# Nanobody mutations against a DUF7674 domain-containing protein

The target was a DUF7674 domain-containing protein from Actinomycetes.

Target sequence: MITAATFVDDLLSALPEGNEVVREHLDDQRGELLLHLLMADLLRFGVTAFESARTDEALRTLLFVDRCLAEGDEYVTNAVKVSFVEGYGSGPNEPVSFLTFWPAALRAELGR

Starting nanobody, numbered sequentially along the chain: QVQLQESGGGLVQAGGSLRLSCAASGRTSSIYLMGWFRKAPGKEREFVAAINSEDGGIYYADSVKGRFAFSRDNAKNTVYLQMNSLKPEDTAVYYCVAVVIISVPGGISSADTYWGQGTQVTVSS

Modelled complex:
């Protein structure tokens, strides 16, 4: 099960490239993990990776978020739905083509 | 290991058409996503079109939507890109891409990307 307590370790095991995202988040939040904000930062990271043709990083981001939806506790799964899935399309210039990479379960959440 | 063989590039006048092909061989059953990126001089490589093998969804970059048509022949592990109404700004090296999901130690899913050698498309005005 993925929880707020295990989140950073689980993320960095799946996506080592996310270490700067985590470090900047913790610096900005005075060392505290605010999962909804970090999840929104992961969305931004995934979009940037996709737009830069870093396809493996983009897919690993999505695979980790998909795992959070399947194996996360209620807090983690809510952060996926609200800050990643619902966050998609609320920011500027988020390309529809990024959906090509999305696992089916995540894409199904978008259609809700 | 996935190998990609591209074909179909060339020189064409604006308004013309070309059809790109990319055949995959090797461990093709693990391909999660297959499609096309392109690189124009002075620009970074950008997404053009691809198919997600999980549900068969096909997606296009906004700049090519309505002009390019993506298709797949599963029996041949081959994808095609029909490029119509070509513009000078479509001039680029077009790369076939295949993205596979792999398992790494610890039960973690990861990804590997395979690129073709690229095929030049030049659109003259």
């Amino acid at each position: 099960m993925i929880t707020a307590a295990t989140f950073v370790d689980d993320l960095l095991s799946a996506l080592p490239e996310g270490n700067e995202v985590v470090r900047e988040h913790l610096d900005d939040q005075r060392g505290e993990l605010l999962l909804h904000l970090l999840m929104a930062d992961l969305l931004r990271f995934g979009v940037t990776a996709f737009e830069s043709a870093r396809t493996d990083e983009a897919l690993r981001t999505l695979l980790f978020v998909d795992r959070c939806l399947a194996e996360g506790d209620e807090y983690v799964t809510n952060a996926v739905k609200v800050s990643f899935v619902e966050g998609y399309g609320s920011g500027p210039n988020e390309p529809v083509s990024f959906l090509t990479f999305w696992p089916a379960a995540l894409r199904a959440e978008l259609g809700r | 290991q996935v190998q990609l063989q591209e074909s179909g590039g060339g020189l064409v006048q604006a308004g013309g058409s070309l059809r790109l092909s990319c055949a995959a061989s090797g461990r093709t059953s693990s391909i999660y996503l297959m499609g096309w990126f392109r690189k124009a001089p002075g620009k970074e490589r950008e997404f053009v079109a691809a198919i997600n093998s999980e549900d068969g969804g096909i997606y296009y970059a906004d700049s090519v939507k309505g002009r390019f048509a993506f298709s797949r022949d599963n029996a041949k592990n081959t994808v095609y890109l029909q490029m119509n109404s070509l513009k000078p700004e479509d001039t680029a090296v077009y790369y076939c891409v295949a993205v596979v999901i792999i398992s790494v130690p610890g039960g973690i899913s990861s990804a590997d990307t395979y690129w073709g050698q690229g095929t030049q498309v030049t659109v003259s005005s």

All structures and changes in binding described here were predicted by computation, not measured.

## Round 1: I101V and I108K

Mutating the binder's CDR3 with I101V and I108K gave a design predicted to bind worse than the parent sequence, here the starting nanobody. V101 still packed against target L63, but K108 kept only target S13 of the S13 and A14 pair that isoleucine had covered. Binder V99 gained target L59, while binder S110 lost target R60. Lysine may have suited that small patch poorly, though neither mutation was tested alone.

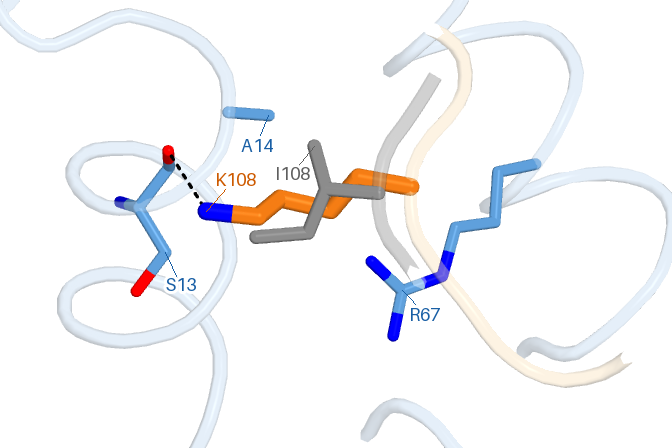
I108K beside target S13, A14 and R67, with the old side chain gray, the new one orange and target residues blue. These views use one predicted model apiece and draw its polar contacts as dashes; only those that persist from model to model count as bonds in the text.

## Round 2: L33Y

L33Y, in the binder's CDR1, came out far behind in the prediction. Leucine had rested against target T100 and F101, whereas the tyrosine variant had no reliable binding pose. The ring was probably too large for the space.

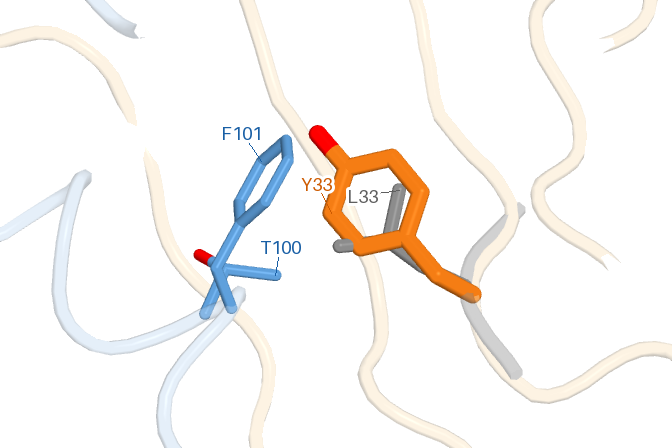
L33Y overlaid on the parent's pose, with target T100 and F101.

## Round 3: S110A

The CDR3 mutation S110A was far inferior by the score. Serine had lain against target R60, but alanine held no lasting contact, and binder I108 also lost target S13 and A14. The hydroxyl may have helped seat this stretch of loop beside the arginine.

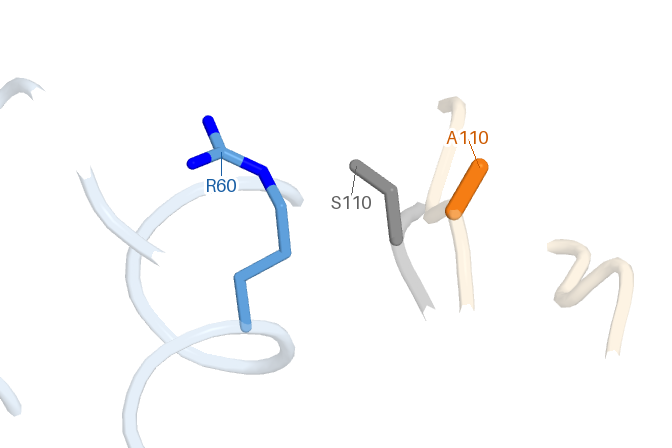
S110A with target R60.

## Round 4: N52G and A111M

With N52G in CDR2 and A111M in CDR3, the nanobody was predicted to bind far worse. Binder N52 had hydrogen-bonded to the backbone of target T100 and W102, and binder A111 had packed against target L59. The variant could not be placed with confidence. Glycine lacks the bonding amide and methionine needs more room than alanine, so either could have been responsible.

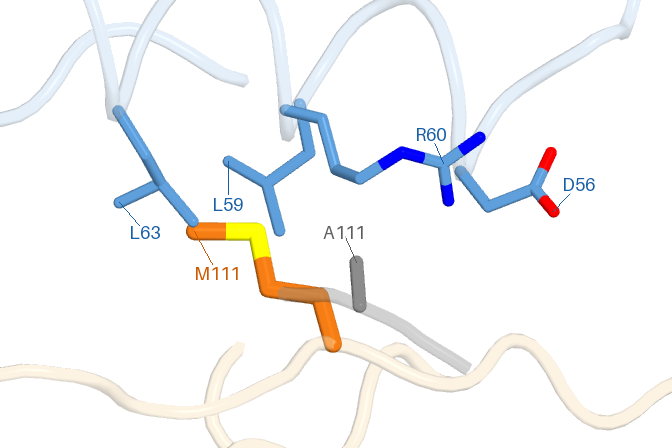
A111M overlaid on the parent's pose, with target D56, L59, R60 and L63.

## Round 5: Y32D

Y32D put CDR1's variant far behind the parent sequence in the prediction. The tyrosine had packed against target L59 and F101 and hydrogen-bonded to the backbone of target F101 and W102. With aspartate, the pose became uncertain, plausibly because a short, charged side chain could not cover that hydrophobic surface.

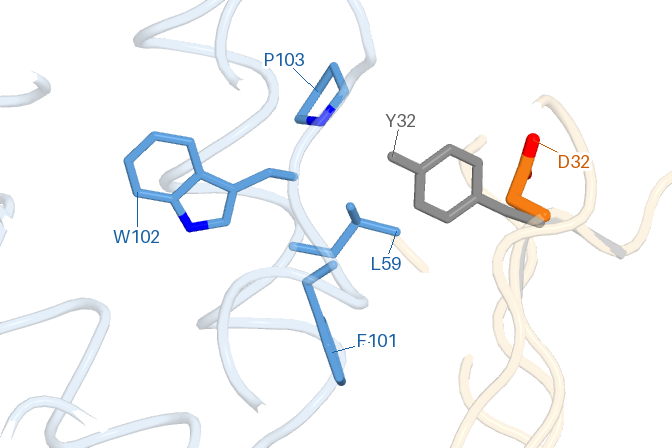
Y32D overlaid on the parent's pose, with target L59, F101, W102 and P103.

## Round 6: Y32Q

Y32Q, at the same binder position, was far inferior by the score. Glutamine is neutral and can form hydrogen bonds, yet it too gave no dependable pose. This suggested that the missing nonpolar contact with target L59 and F101 mattered beyond any effect of charge.

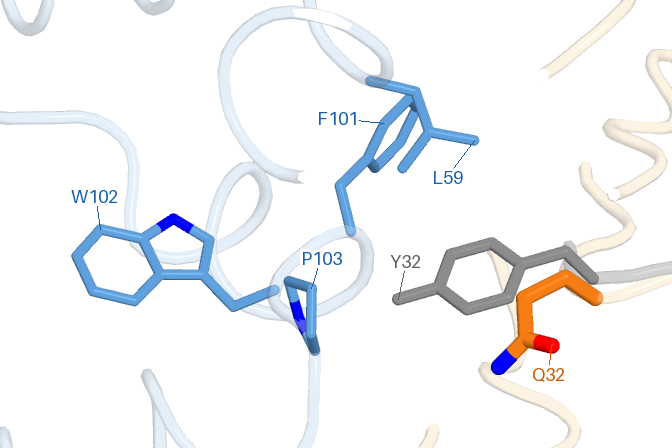
Y32Q with target L59, F101, W102 and P103.

## Round 7: L33F and Y59L

Pairing L33F in CDR1 with Y59L in CDR2 was predicted to make binding far worse. Binder L33 had contacted target T100 and F101, and binder Y59 had covered target L99 and T100. No trustworthy pose remained. Crowding by another ring at 33 would fit round 2, but the smaller side chain at 59 could also have contributed.

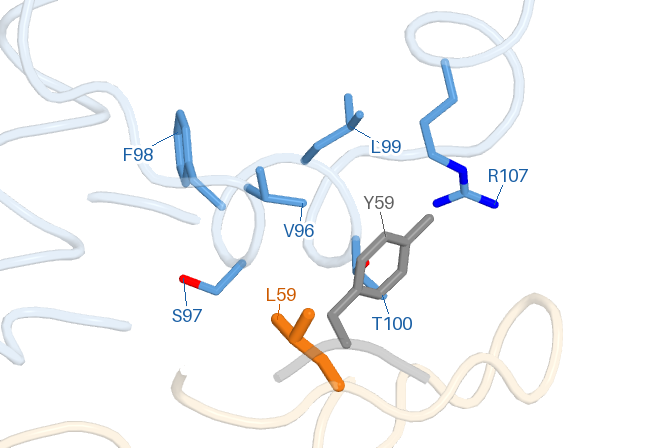
Y59L with target V96, S97, L99, T100 and R107.

## Round 8: I101L

I101L came out far behind in the prediction. The new CDR3 leucine reached target L59 as well as the original partner, L63, but binder I108 lost target S13 and binder S110 lost target R60. Moving the side-chain branch may have shifted the loop, costing more than the added contact supplied.

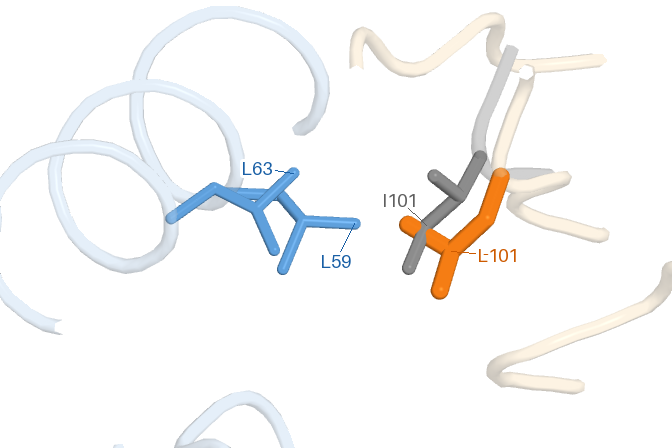
I101L with target L59 and L63.

## Round 9: Y32D and I108L

Together, Y32D in CDR1 and I108L in CDR3 were far inferior by the score. They replaced the tyrosine on target L59 and F101 and the isoleucine on target S13 and A14, and the complex could not be modelled confidently. Y32D had done that alone, so little could be learned about leucine at 108.

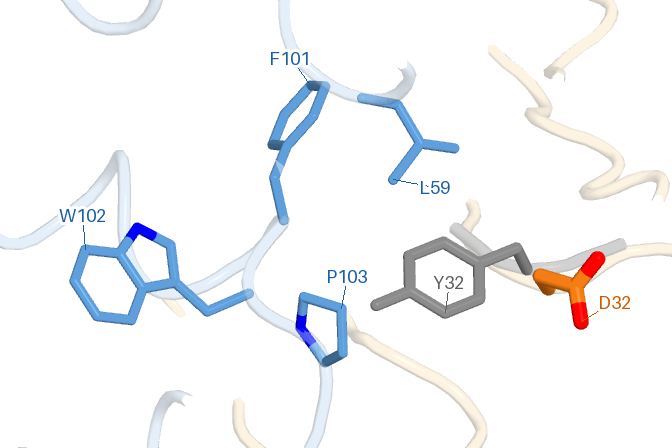
Y32D overlaid on the parent's pose, with target L59, F101, W102 and P103.

## Round 10: S110E

The S110E variant was predicted to bind worse. Glutamate might have paired with target R60, but it only grazed the residue that serine had packed against, and binder framework residue W115 lost target T55. The longer side chain apparently did not fit the geometry, despite its complementary charge.

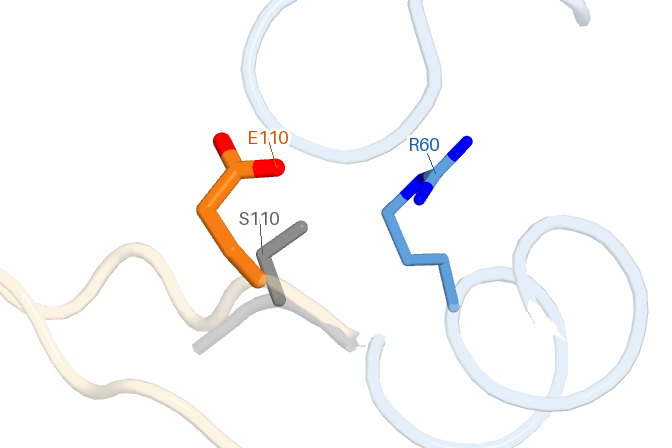
S110E with target R60.

## Round 11: N52I and S109D

N52I in CDR2 and S109D in CDR3 left the design far behind in the prediction. Isoleucine could not reproduce the asparagine's hydrogen bonds to the backbone of target T100 and W102, while aspartate put a charge where serine had brushed target L63. The pose was unreliable, and the two effects could not be separated.

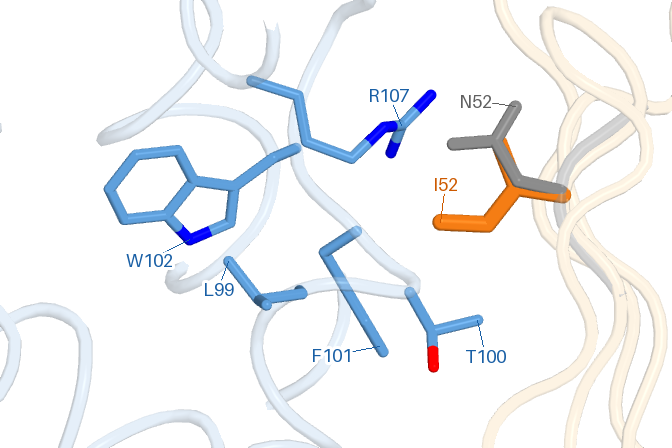
N52I overlaid on the parent's pose, with target T100, F101, W102 and R107.

## Round 12: S109L

S109L, in CDR3, was predicted to bind better and became the parent sequence. Leucine made only glancing contact with target L63, as serine had, so its own contacts did not explain the gain. Elsewhere, binder V99 packed against target L59, and the backbone of binder A111 gained a hydrogen bond to target R60. The leucine may have favored a better-seated loop.

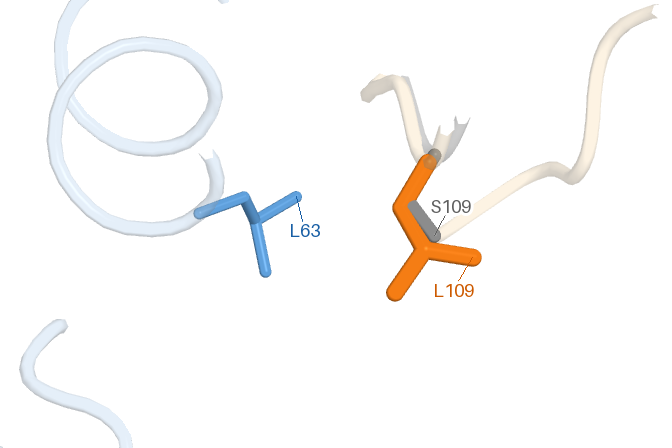
S109L with target L63.

## Round 13: E54Y

E54Y, in CDR2, was inferior by the score to the S109L parent sequence. Glutamate had packed against target P103 and A104 and hydrogen-bonded to the A104 backbone, whereas tyrosine scarcely reached A104. New packing by binder N52 on target T100 and binder Y59 on target V96 and S97 apparently did not compensate.

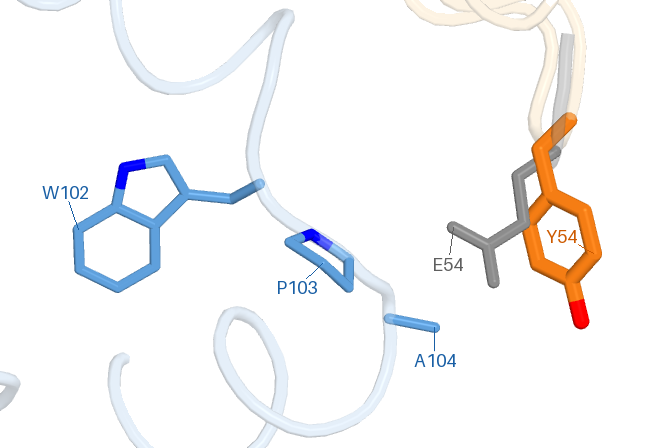
E54Y with target W102, P103 and A104.

## Round 14: L33V and T113S

L33V in CDR1 and T113S in CDR3 came out ahead in the prediction, and both joined S109L in the parent sequence. Valine kept target T100 and F101, and serine kept the hydrogen bonds to target T55 and the D56 backbone. Binder V99 gained target T55 and F101, and binder Y59 gained target V96, although binder Y32 lost its packing on target F101 and both backbone bonds. The smaller side chains may have let their neighbors settle closer, but neither mutation could be credited alone.

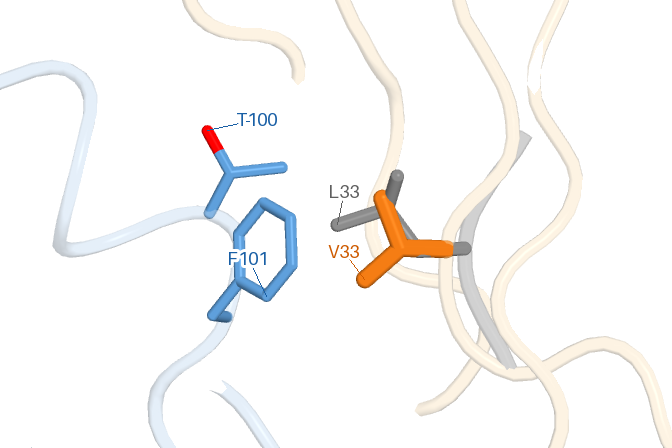
L33V with target T100 and F101.

## Round 15: Y32S and S110L

Combining Y32S in CDR1 with S110L in CDR3 gave a design predicted to bind far worse. S32 hardly touched target L59, and L110 exchanged a hydrogen bond to target R60 for packing on target A14 and R60. Binder I108 lost target S13 and A14. Binder D112 lost its salt bridge to target R60 and lay near the like-charged target D56. Both lost packing and disturbed polar contacts probably contributed.

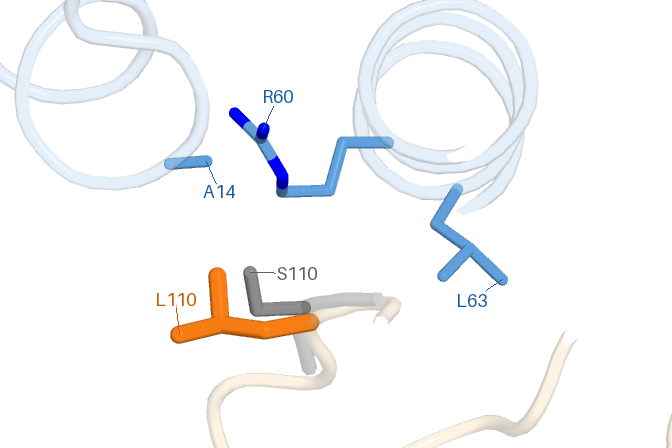
S110L with target A14, R60 and L63.

## Round 16: Y32M

Y32M finished about level in the prediction and was not carried forward. Methionine preserved CDR1's contact with target L59 and added target P103, while binder E54 stopped packing on target A104. In this parent sequence, where the tyrosine's backbone bonds were already absent, a long nonpolar side chain seemed sufficient.

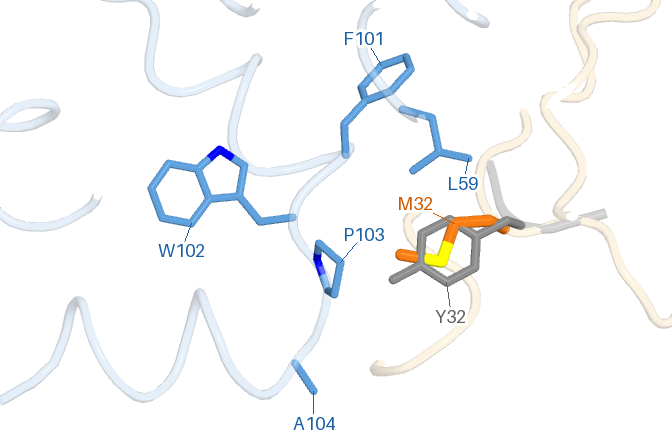
Y32M with target L59, F101, W102 and P103.

## Round 17: A111I

By the score, the CDR3 mutation A111I was inferior. Alanine had packed against target D56 and L59; isoleucine contacted target L59, R60 and L63 and kept the backbone bond to R60. Binder Y32 regained target F101 and binder I101 reached target L59, but binder I108 lost target S13 and A14, and binder S110 lost its bond to target R60. The added bulk probably displaced the adjoining loop.

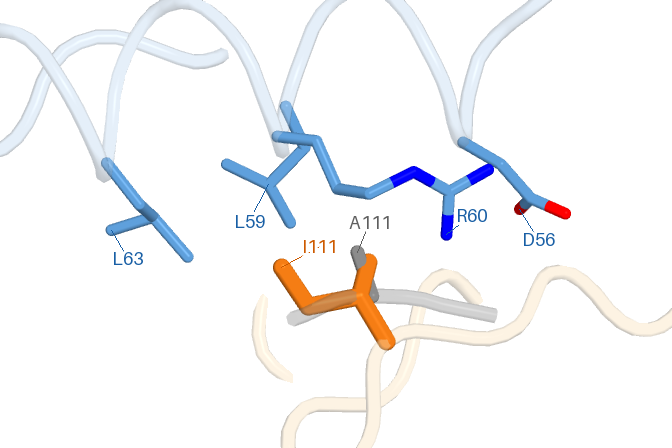
A111I with target D56, L59, R60 and L63.

## Round 18: D55Y and Y59R

With D55Y and Y59R, both in CDR2, predicted binding was about unchanged, and the parent sequence was kept. Both mutations removed links to target R107: a salt bridge from 55 and a hydrogen bond from 59. Y55 only skimmed target W102, but R59 still covered target V96, S97, L99 and T100, presumably with its long aliphatic stem. Binder E54 lost target A104 and binder D112 neared target D56, losses perhaps offset by binder Y32 regaining target F101.

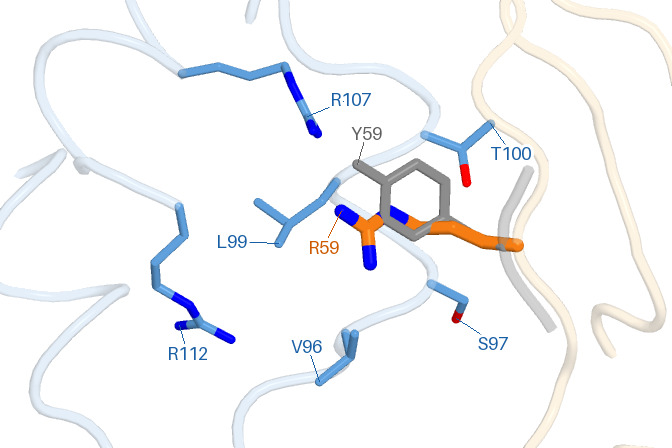
Y59R with target V96, S97, L99, T100 and R107.

## Round 19: N52D and D55F

The CDR2 pair N52D and D55F fell far behind in the prediction, with no convincing pose. Aspartate resembles asparagine in shape but cannot donate hydrogen bonds, which the backbone of target T100 and W102 may have required. Phenylalanine removed the salt bridge to target R107. Since round 18 had tolerated losing that bridge, N52D was the likelier cause, though it was not isolated.

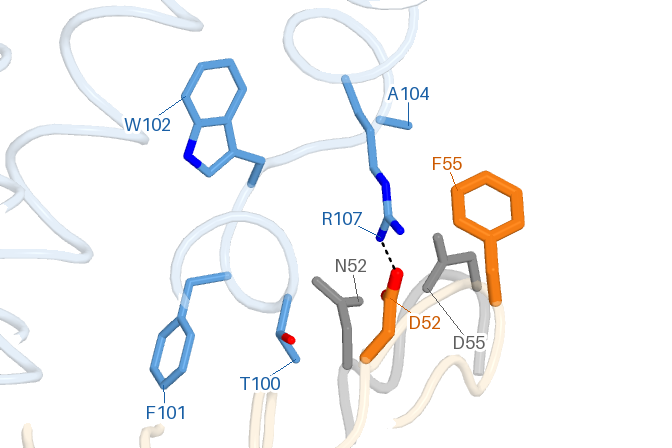
N52D and D55F with target T100, F101, W102, A104 and R107.

## The resulting design and the target's preferences

The best design carried L33V, S109L and T113S. It was predicted to bind far better than the starting nanobody, with a confidently modelled interface.

Final sequence: QVQLQESGGGLVQAGGSLRLSCAASGRTSSIYVMGWFRKAPGKEREFVAAINSEDGGIYYADSVKGRFAFSRDNAKNTVYLQMNSLKPEDTAVYYCVAVVIISVPGGILSADSYWGQGTQVTVSS

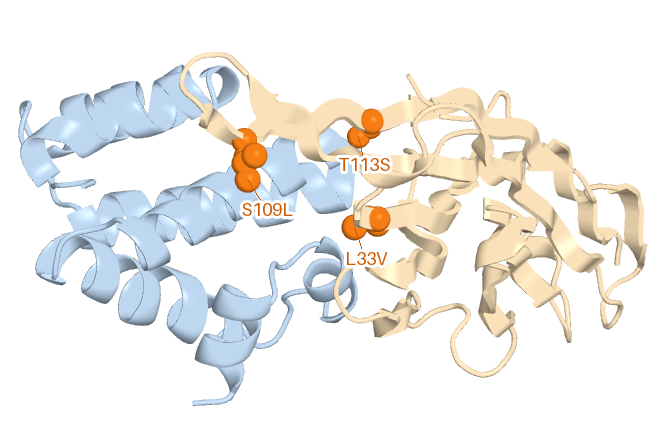
The whole final complex, with the target pale blue, the binder pale orange and side chains that differ from the start as orange spheres.

The predictions favored nonpolar coverage of target L59, T100 and F101. Binder position 32 suited tyrosine or methionine rather than aspartate, glutamine or serine. Position 33 suited a compact aliphatic residue, and both designs with a ring there lost their pose. Binder V99 added packing, while framework F37, R45, F47 and W115, never mutated, covered target F50, A53, T55 and S97.

Along target T55, D56, R60 and L63, the predictions favored preserving the fit of CDR3: isoleucine at binder 101 and 108, leucine at 109, serine at 110, alanine at 111, aspartate at 112 and a small hydroxyl side chain at 113. Mutations that pulled binder I108 away from target S13 and A14 consistently fared worse, even when they added contacts of their own.

In CDR2, the predictions favored keeping N52 against the backbone of target T100 and W102, although its replacements were only tested in pairs. They preferred glutamate to tyrosine at binder 54 and supported a long side chain at 59 over target V96, S97, L99 and T100. The links to target R107 appeared more dispensable. The main things to avoid were polar residues at binder 32, extra bulk at 33 or 111, and any loss of the serine beside target R60.